Q: What is the target, and where does the binder sit on it?

A: It is GrpE from Clostridiaceae, the nucleotide exchange factor for the chaperone DnaK. The site is a helical surface mixing hydrophobic and polar side chains, faced by the second and third helices of a 63-residue minibinder. All structures and binding effects here are computed and would need testing by experiment.

Q: These are the starting sequences.

Target: MEQNYSGKDEKAFTNDETAKSDLEATKEELNEQRQLYQEEDLKELLAKKTEEVEEMNSKYLRISADFQNYKRRVEKEKSELHSYANEKLILELLPAIDNLERAVRSISEEGNKDEAVTKGIEMILQQFLDTMNNNGLEEIKALGEDFDPNRHHAVMQEASGSEETNKVLEVYQKGYALNGKVIRPSMVKVSN

Starting binder, the current lead: MSFEEYVEAYKKLRDKIRREASDDLALHHELFKLWVEVLKGFAEEIFKGKAKEAVKIMKDLLS

This is the structural model for those sequences.
């Protein structure tokens, strides 16, 4: 029953060639396993680097958004300061606006007016006023309003009898406010 | 400086600001100063009886 151990002389010679083939097969398995570990290590490193890039991109987007918000705030503050610095120039402009409005009324009342020129002046004046309104200039409402000494200057009074007193009956010169500050009161006729 | 000279100065500075896409507040303030002078000059030209010429210049500027 022990023929398995003693009958192996050809098996020993065959074992020498078989052992060489088994060694090469084992070497190939070790090489494949080494490549698999290297691929898993590279995949793990790639995943970590990808996550790091995503985290850096997220931080960049947050910083960029914060900078845009800061920039917007700074531009608003500069614009507001710039508008207050313009008050003197706007005060110098008001007589020109008054003169243009007077000129439009005068041309419109004449019999030999050029209607295209008059409409051109009105269009140009309106564009100037629109630009000024976008920069914080507002006309003070006066006609038909209650007299307000902070916004109106009474240059004439008319007796109303027993009717409403302290009403603005007529506007002789338009007043203006810049960013809520009255820079010129309206010159008005009031009832007393 | 004449009305026409203010108009040309305004146009030149406006075109520079637009070309460079500048948000420099000092340049925009200077543009506003020129714009004020243009309006003042426009009113003066109308009272000199040059309304037709002044309107034509301003329409070209604003177009």
């Amino acid at each position: 029953m022990e023929q398995n151990y003693s009958g192996k002389d050809e098996k020993a010679f065959t074992n020498d060639e078989t052992a060489k083939s088994d060694l090469e097969a084992t070497k190939e398995e070790l090489n494949e396993q080494r490549q698999l570990y290297q691929e898993e290590d590279l995949k793990e490193l790639l995943a970590k680097k990808t996550e790091e890039v995503e985290e850096m991109n997220s931080k960049y987007l947050r910083i960029s958004a914060d900078f845009q918000n800061y920039k917007r705030r700074v531009e608003k503050e500069k614009s507001e300061l710039h508008s207050y610095a313009n008050e003197k120039l706007i005060l110098e402009l008001l007589p020109a606006i008054d003169n243009l409005e007077r000129a439009v009324r005068s041309i419109s009342e004449e019999g030999n007016k050029d209607e295209a020129v008059t409409k051109g002046i009105e269009m140009i004046l309106q564009q100037f006023l629109d630009t000024m309104n976008n920069n914080g200039l507002e006309e003070i409402k006066a006609l038909g309003e209650d007299f307000d000494p902070n916004r109106h200057h009474a240059v004439m009074q008319e007796a109303s009898g027993s009717e409403e007193t302290n009403k603005v009956l007529e506007v002789y010169q338009k007043g203006y406010a810049l960013n809520g500050k009255v820079i010129r009161p309206s010159m008005v006729k009031v009832s007393n | 400086m004449s009305f026409e000279e203010y108009v040309e100065a305004y146009k030149k500075l406006r075109d520079k600001i637009r070309r460079e896409a500048s948000d420099d507040l000092a340049l925009h303030h200077e543009l506003f100063k020129l714009w004020v002078e243009v309006l003042k000059g426009f009113a003066e030209e109308i009272f000199k009886g040059k309304a037709k010429e002044a309107v034509k210049i301003m329409k070209d500027l604003l177009s």

In the first trial, would you keep the binder's Leu25Gln/Ala43Ile variant or drop it?

A: Drop it; predicted binding suffers. In the binder's second helix, Leu25 rests against target Lys78, whereas Gln25 only grazes target His82. Ile43 meets target Ala96 and Leu100, as alanine does. Elsewhere, binder Val38 and Phe42 gain contact with target Phe128, but other contacts go, including binder His29's hydrogen bond to target His82. Either mutation could be responsible.

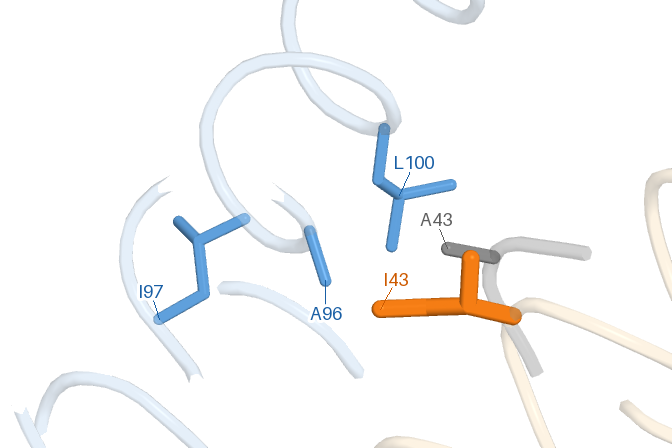
Ala43Ile beside target Ala96, Ile97 and Leu100, with the old side chain gray, the new one orange and target residues blue. These views use one predicted model apiece and draw its polar contacts as dashes; the description keeps to bonds found in a majority of the models.

Q: Should I expect Lys33Val to leave binding intact, or change it?

A: Leave it about intact, by prediction. Valine lies against target Leu89 just as lysine does, which suggests that this contact needs some hydrocarbon but no charge. Binder His29 again loses its bond to target His82, apparently at little cost. The current lead stays.

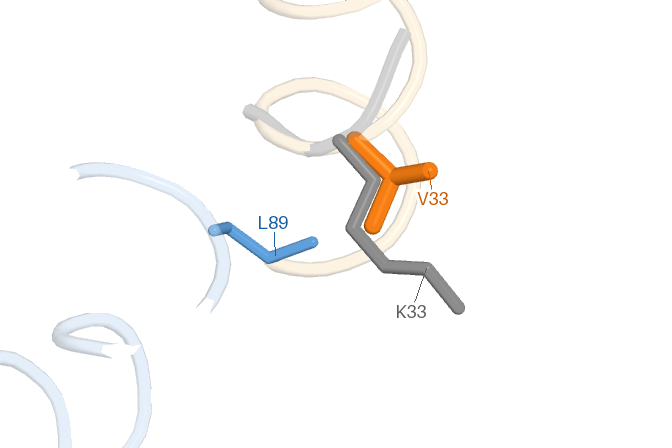
Lys33Val beside target Leu89.

Q: Does Lys40Asn/Ala51Phe make the binder stick better?

A: No, predicted binding is far worse, with no reliable bound arrangement. Binder Lys40 only brushes target Glu92, Leu93 and Ala96, while Ala51, in the third helix, skims target Val117 and Ile121. Such light contacts explain little. A phenyl ring may not fit at 51, but the two effects cannot be separated.

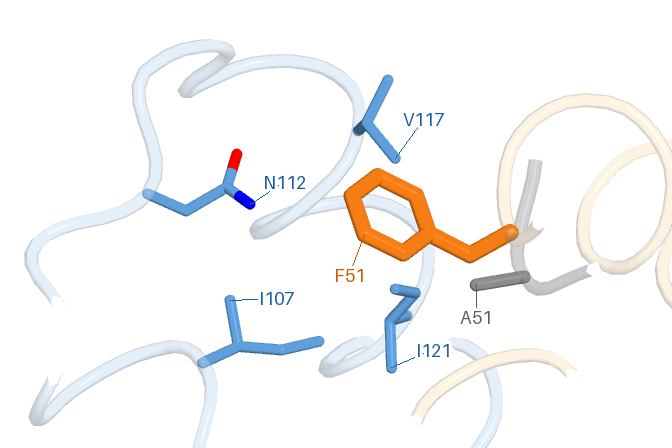
Ala51Phe with target Ile107, Asn112, Val117 and Ile121.

Q: Would you keep Leu39Arg/Val55Leu or drop it?

A: Drop it; expected binding falls sharply, and the binder has no convincing placement. Its Leu39 sits against target Leu93, Leu100 and Phe128, and its Val55 against target Gly120, Ile121 and Ile124. Arginine would bring a charge into oily surroundings, and leucine could crowd the close approach to the glycine. Either might do the damage.

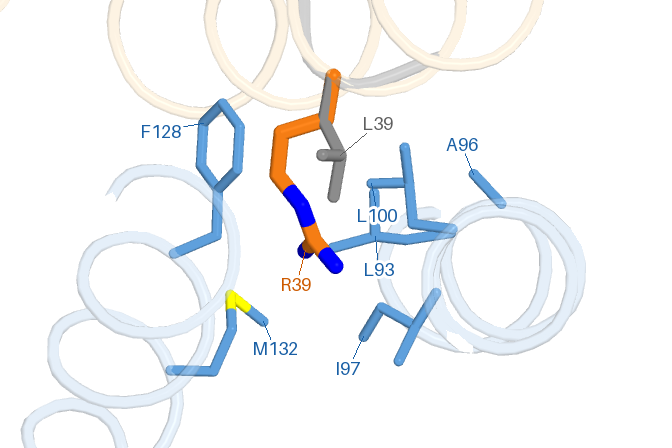
Leu39Arg laid onto the earlier design's pose, among target Leu93, Leu100 and Phe128.

Q: Should I expect Lys40Ala/Phe47Tyr to leave binding intact?

A: No, the prediction changes for the worse. Binder Ala40 keeps only a faint touch on target Ala96. The ring at binder position 47, now carrying a hydroxyl, shifts from target Asn99 to Ala103, and the His29 bond to target His82 goes. Removing a positive charge near target Glu92 may matter, as may the shifted ring.

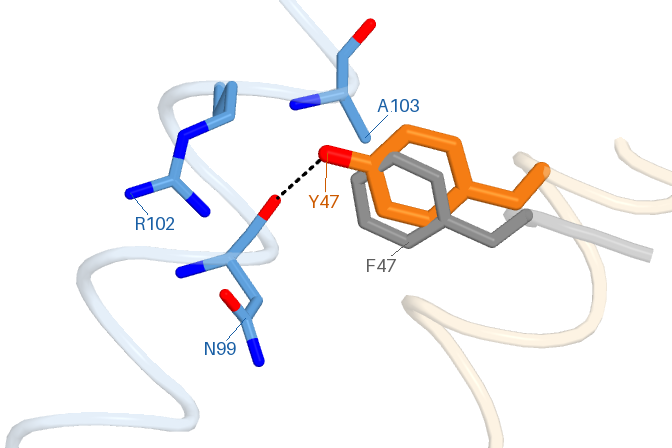
Phe47Tyr near target Asn99, Arg102 and Ala103.

Q: Does Phe32Ser/Lys40Tyr improve binding?

A: No, computed binding is much worse, and no dependable complex emerges. Binder Phe32 spans target Asn86, Leu89, Ile90 and Met132, a largely hydrophobic patch that little, polar serine could hardly cover. That is a plausible cause, though the bulky tyrosine at 40 may contribute.

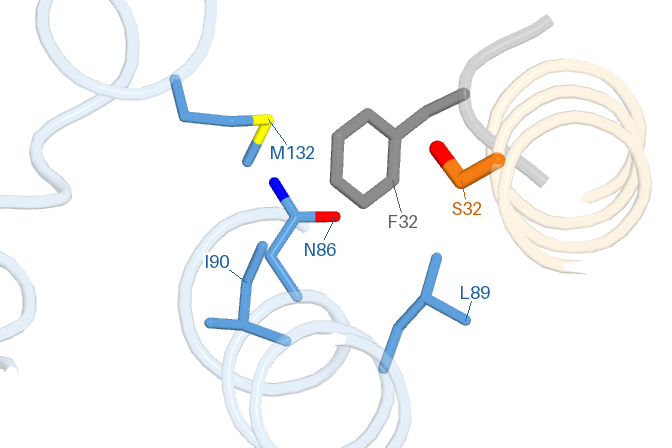
Phe32Ser with target Asn86, Leu89, Ile90 and Met132.

Q: Would you keep or drop Ala43Phe on its own?

A: Drop it; predicted binding suffers badly, and the binder's position becomes uncertain. Its Ala43 nestles against target Ala96 and Leu100. Phenylalanine is hydrophobic too, but its broad, rigid ring probably cannot fit where the helices come this close.

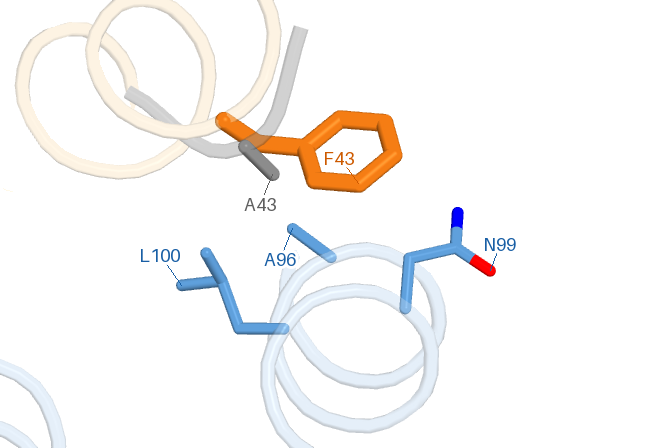
Ala43Phe next to target Ala96, Asn99 and Leu100.

Q: Should I expect Lys33Met/Ala43Ile to change binding?

A: Yes, greatly for the worse in the prediction, with no trustworthy docking. Methionine ought to suit target Leu89, the neighbour of binder Lys33, so suspicion falls on branched isoleucine crowding target Ala96 and Leu100. Yet the earlier variant with Ile43 still docks, so isoleucine alone does not explain a loss this large.

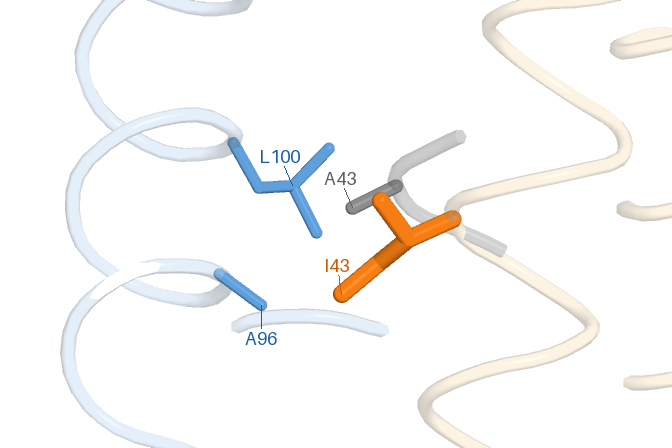
Ala43Ile beside target Ala96 and Leu100.

Q: Does Phe32Asn make the binder stick better?

A: No, modelled binding is far worse and the bound arrangement is unresolved. This single mutation isolates binder position 32. A short, polar amide presumably cannot replace the ring's broad contact with target Leu89, Ile90 and Met132, even with target Asn86 nearby as a possible hydrogen-bond partner.

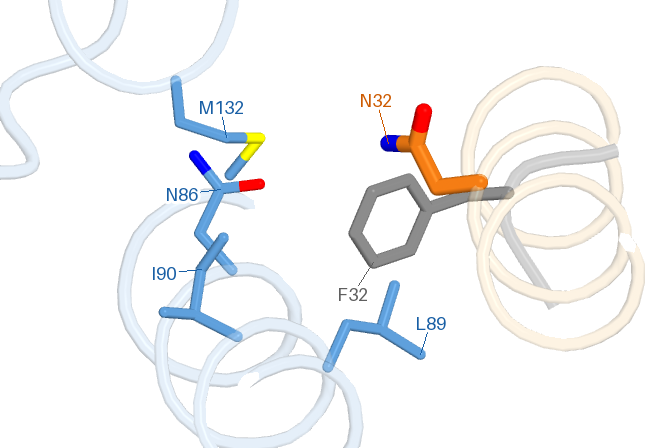
Phe32Asn with target Asn86, Leu89, Ile90 and Met132.

Q: Would you keep Phe32Arg/Ile46Gln or drop it?

A: Drop it; predicted binding suffers, though the binder still docks. Its Arg32 gives up the ring's packing and hydrogen-bonds to target His82 and Asn86, while binder His29 loses its bonds to both. Binder Gln46 keeps isoleucine's contact with target Ile121 and adds Ala103, and binder Val36 and Phe47 each gain a contact. Arginine seems to take over existing polar partners at the cost of hydrophobic cover, but the more polar residue at 46 may also hurt.

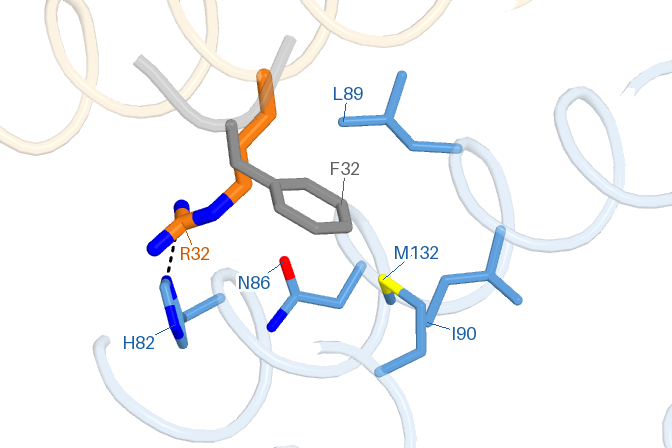
Phe32Arg with target His82, Asn86, Leu89, Ile90 and Met132.

Q: Should I expect Leu39Lys to leave binding intact, or change it?

A: Change it, much for the worse; the prediction finds no secure placement. Binder Leu39 is surrounded by target Leu93, Leu100 and Phe128. Lysine would probably have to strip water from its charged tip there, with no acidic partner to compensate.

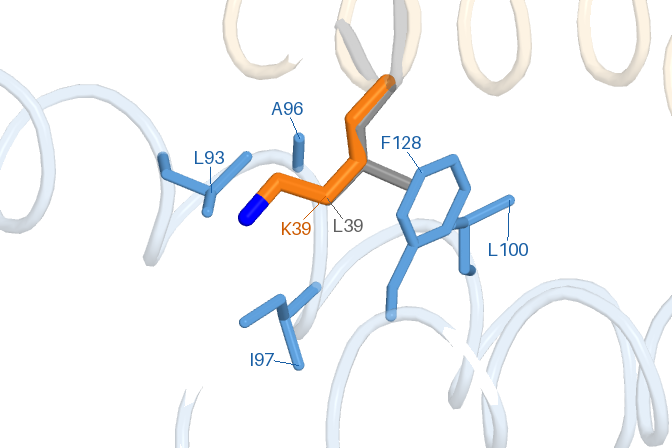
Leu39Lys laid onto the earlier design's pose, among target Leu93, Leu100 and Phe128.

Q: Does Leu39Trp/Met58Glu strengthen binding?

A: No, expected binding is far weaker, again without a credible complex. Tryptophan may overfill the space binder Leu39 occupies. In the third helix, Met58 covers target Ile124 and Phe128, so glutamate would set a charge against hydrophobic side chains. Neither mutation can be singled out.

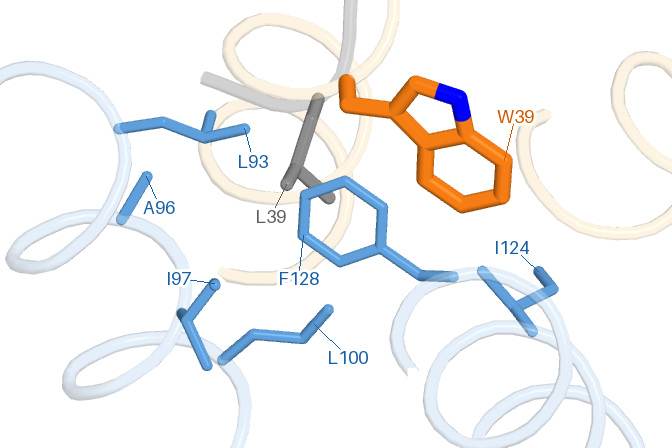
Leu39Trp amid target Leu93, Leu100, Ile124 and Phe128.

Q: Would you keep Ala43Glu or drop it?

A: Keep it; predicted binding improves, and this becomes the current lead. Binder Glu43 retains alanine's contacts with target Ala96 and Leu100, and adds both packing and a hydrogen bond with target Asn99. The His29 bond to target His82 is lost. Unlike isoleucine or phenylalanine, glutamate has a slim, flexible stem, which probably passes through the narrow gap and delivers its carboxylate to a polar partner.

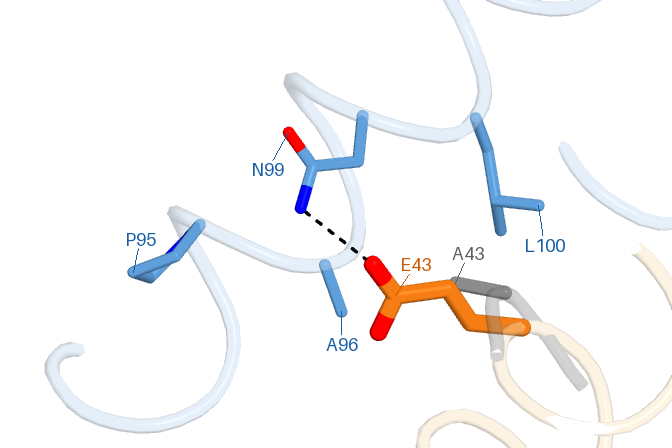
Ala43Glu with target Pro95, Ala96, Asn99 and Leu100.

Q: With Glu43 in place, should I expect Phe32Asn/Leu39Arg to change binding?

A: Yes, much for the worse by computation, with no well-defined bound position. In the current lead, Phe32 lies on target Asn86, Leu89 and Ile90, and Leu39 on target Leu93 and Phe128. Both mutations put polar groups on hydrophobic surface, and Glu43 apparently cannot make up for that.

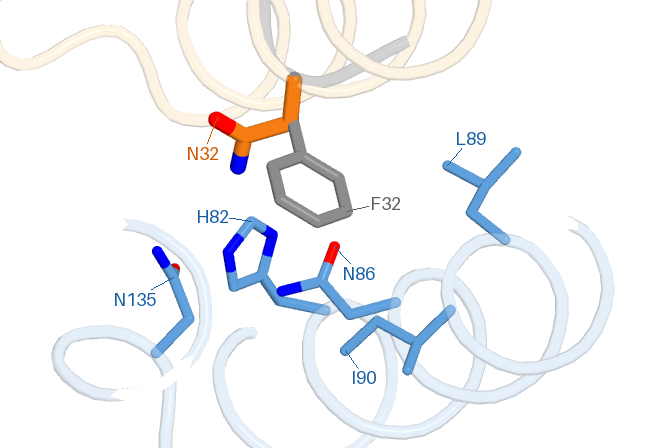
Phe32Asn laid onto the earlier design's pose, near target Asn86, Leu89 and Ile90.

Q: Does His29Ile make the binder stick better than the current lead?

A: No, it makes predicted binding worse. Binder His29 rests on target Ala85 in the current lead, whereas isoleucine only just reaches target His82. The lost packing may be the reason, and isoleucine also cannot offer side-chain hydrogen bonds to this fairly polar end of the site.

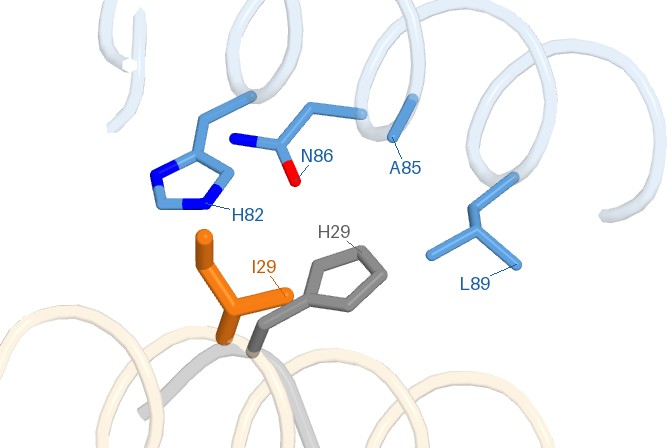
His29Ile near target His82, Ala85, Asn86 and Leu89.

Q: Would you keep Leu39Ala/Lys52Arg or drop it?

A: Keep it; predicted binding improves greatly, making this the current lead. Binder Ala39 still touches target Leu93 and Phe128, and Arg52, in the third helix, meets target Val117 as lysine does. Binder Phe42 gains contact with target Phe128. A smaller residue at 39 may let the helix settle closer, consistent with the poor showing of larger ones there. Still, the contacts hardly explain so large a gain, and neither mutation can take sole credit.

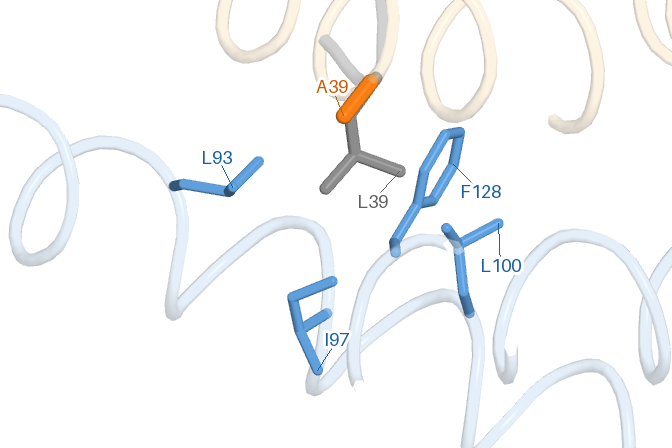
Leu39Ala among target Leu93, Ile97, Leu100 and Phe128.

Q: Which design is best overall?

A: That last one, carrying Leu39Ala/Ala43Glu/Lys52Arg. It is predicted to bind far better than the start, with a confidently modelled interface.

Final binder: MSFEEYVEAYKKLRDKIRREASDDLALHHELFKLWVEVAKGFEEEIFKGKAREAVKIMKDLLS

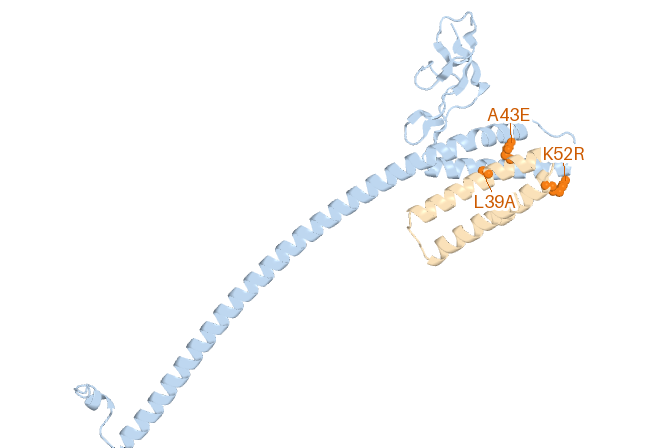
The whole final complex, with the target pale blue, the binder pale orange and the side chains that differ from the start as orange spheres.

Q: What does this target want from a binder?

A: The predictions favor a hydrophobic core with polar partners at its edges. Binder Phe32 covers target Leu89 and Ile90. Binder Trp35, Phe42 and Met58 gather on target Phe128, Val36 meets target Leu93, and Ile46 and Val55 meet target Ile121, though none of those six is tested alone. Position 39 does best with a small nonpolar side chain, at least alongside Arg52.

At the edges, the predictions favor a flexible hydrogen-bonding residue, Glu43, facing target Asn99, and histidine at 29, which bonds to target Asn86 in the final model. Binder Lys40 forms a salt bridge with target Glu92 there, and every variant replacing it fares worse, although always with a second mutation. Position 33 tolerates valine. The changes to avoid are polar replacements for Phe32, charge or extra bulk at 39, and rings or probably branched hydrophobic side chains at 43.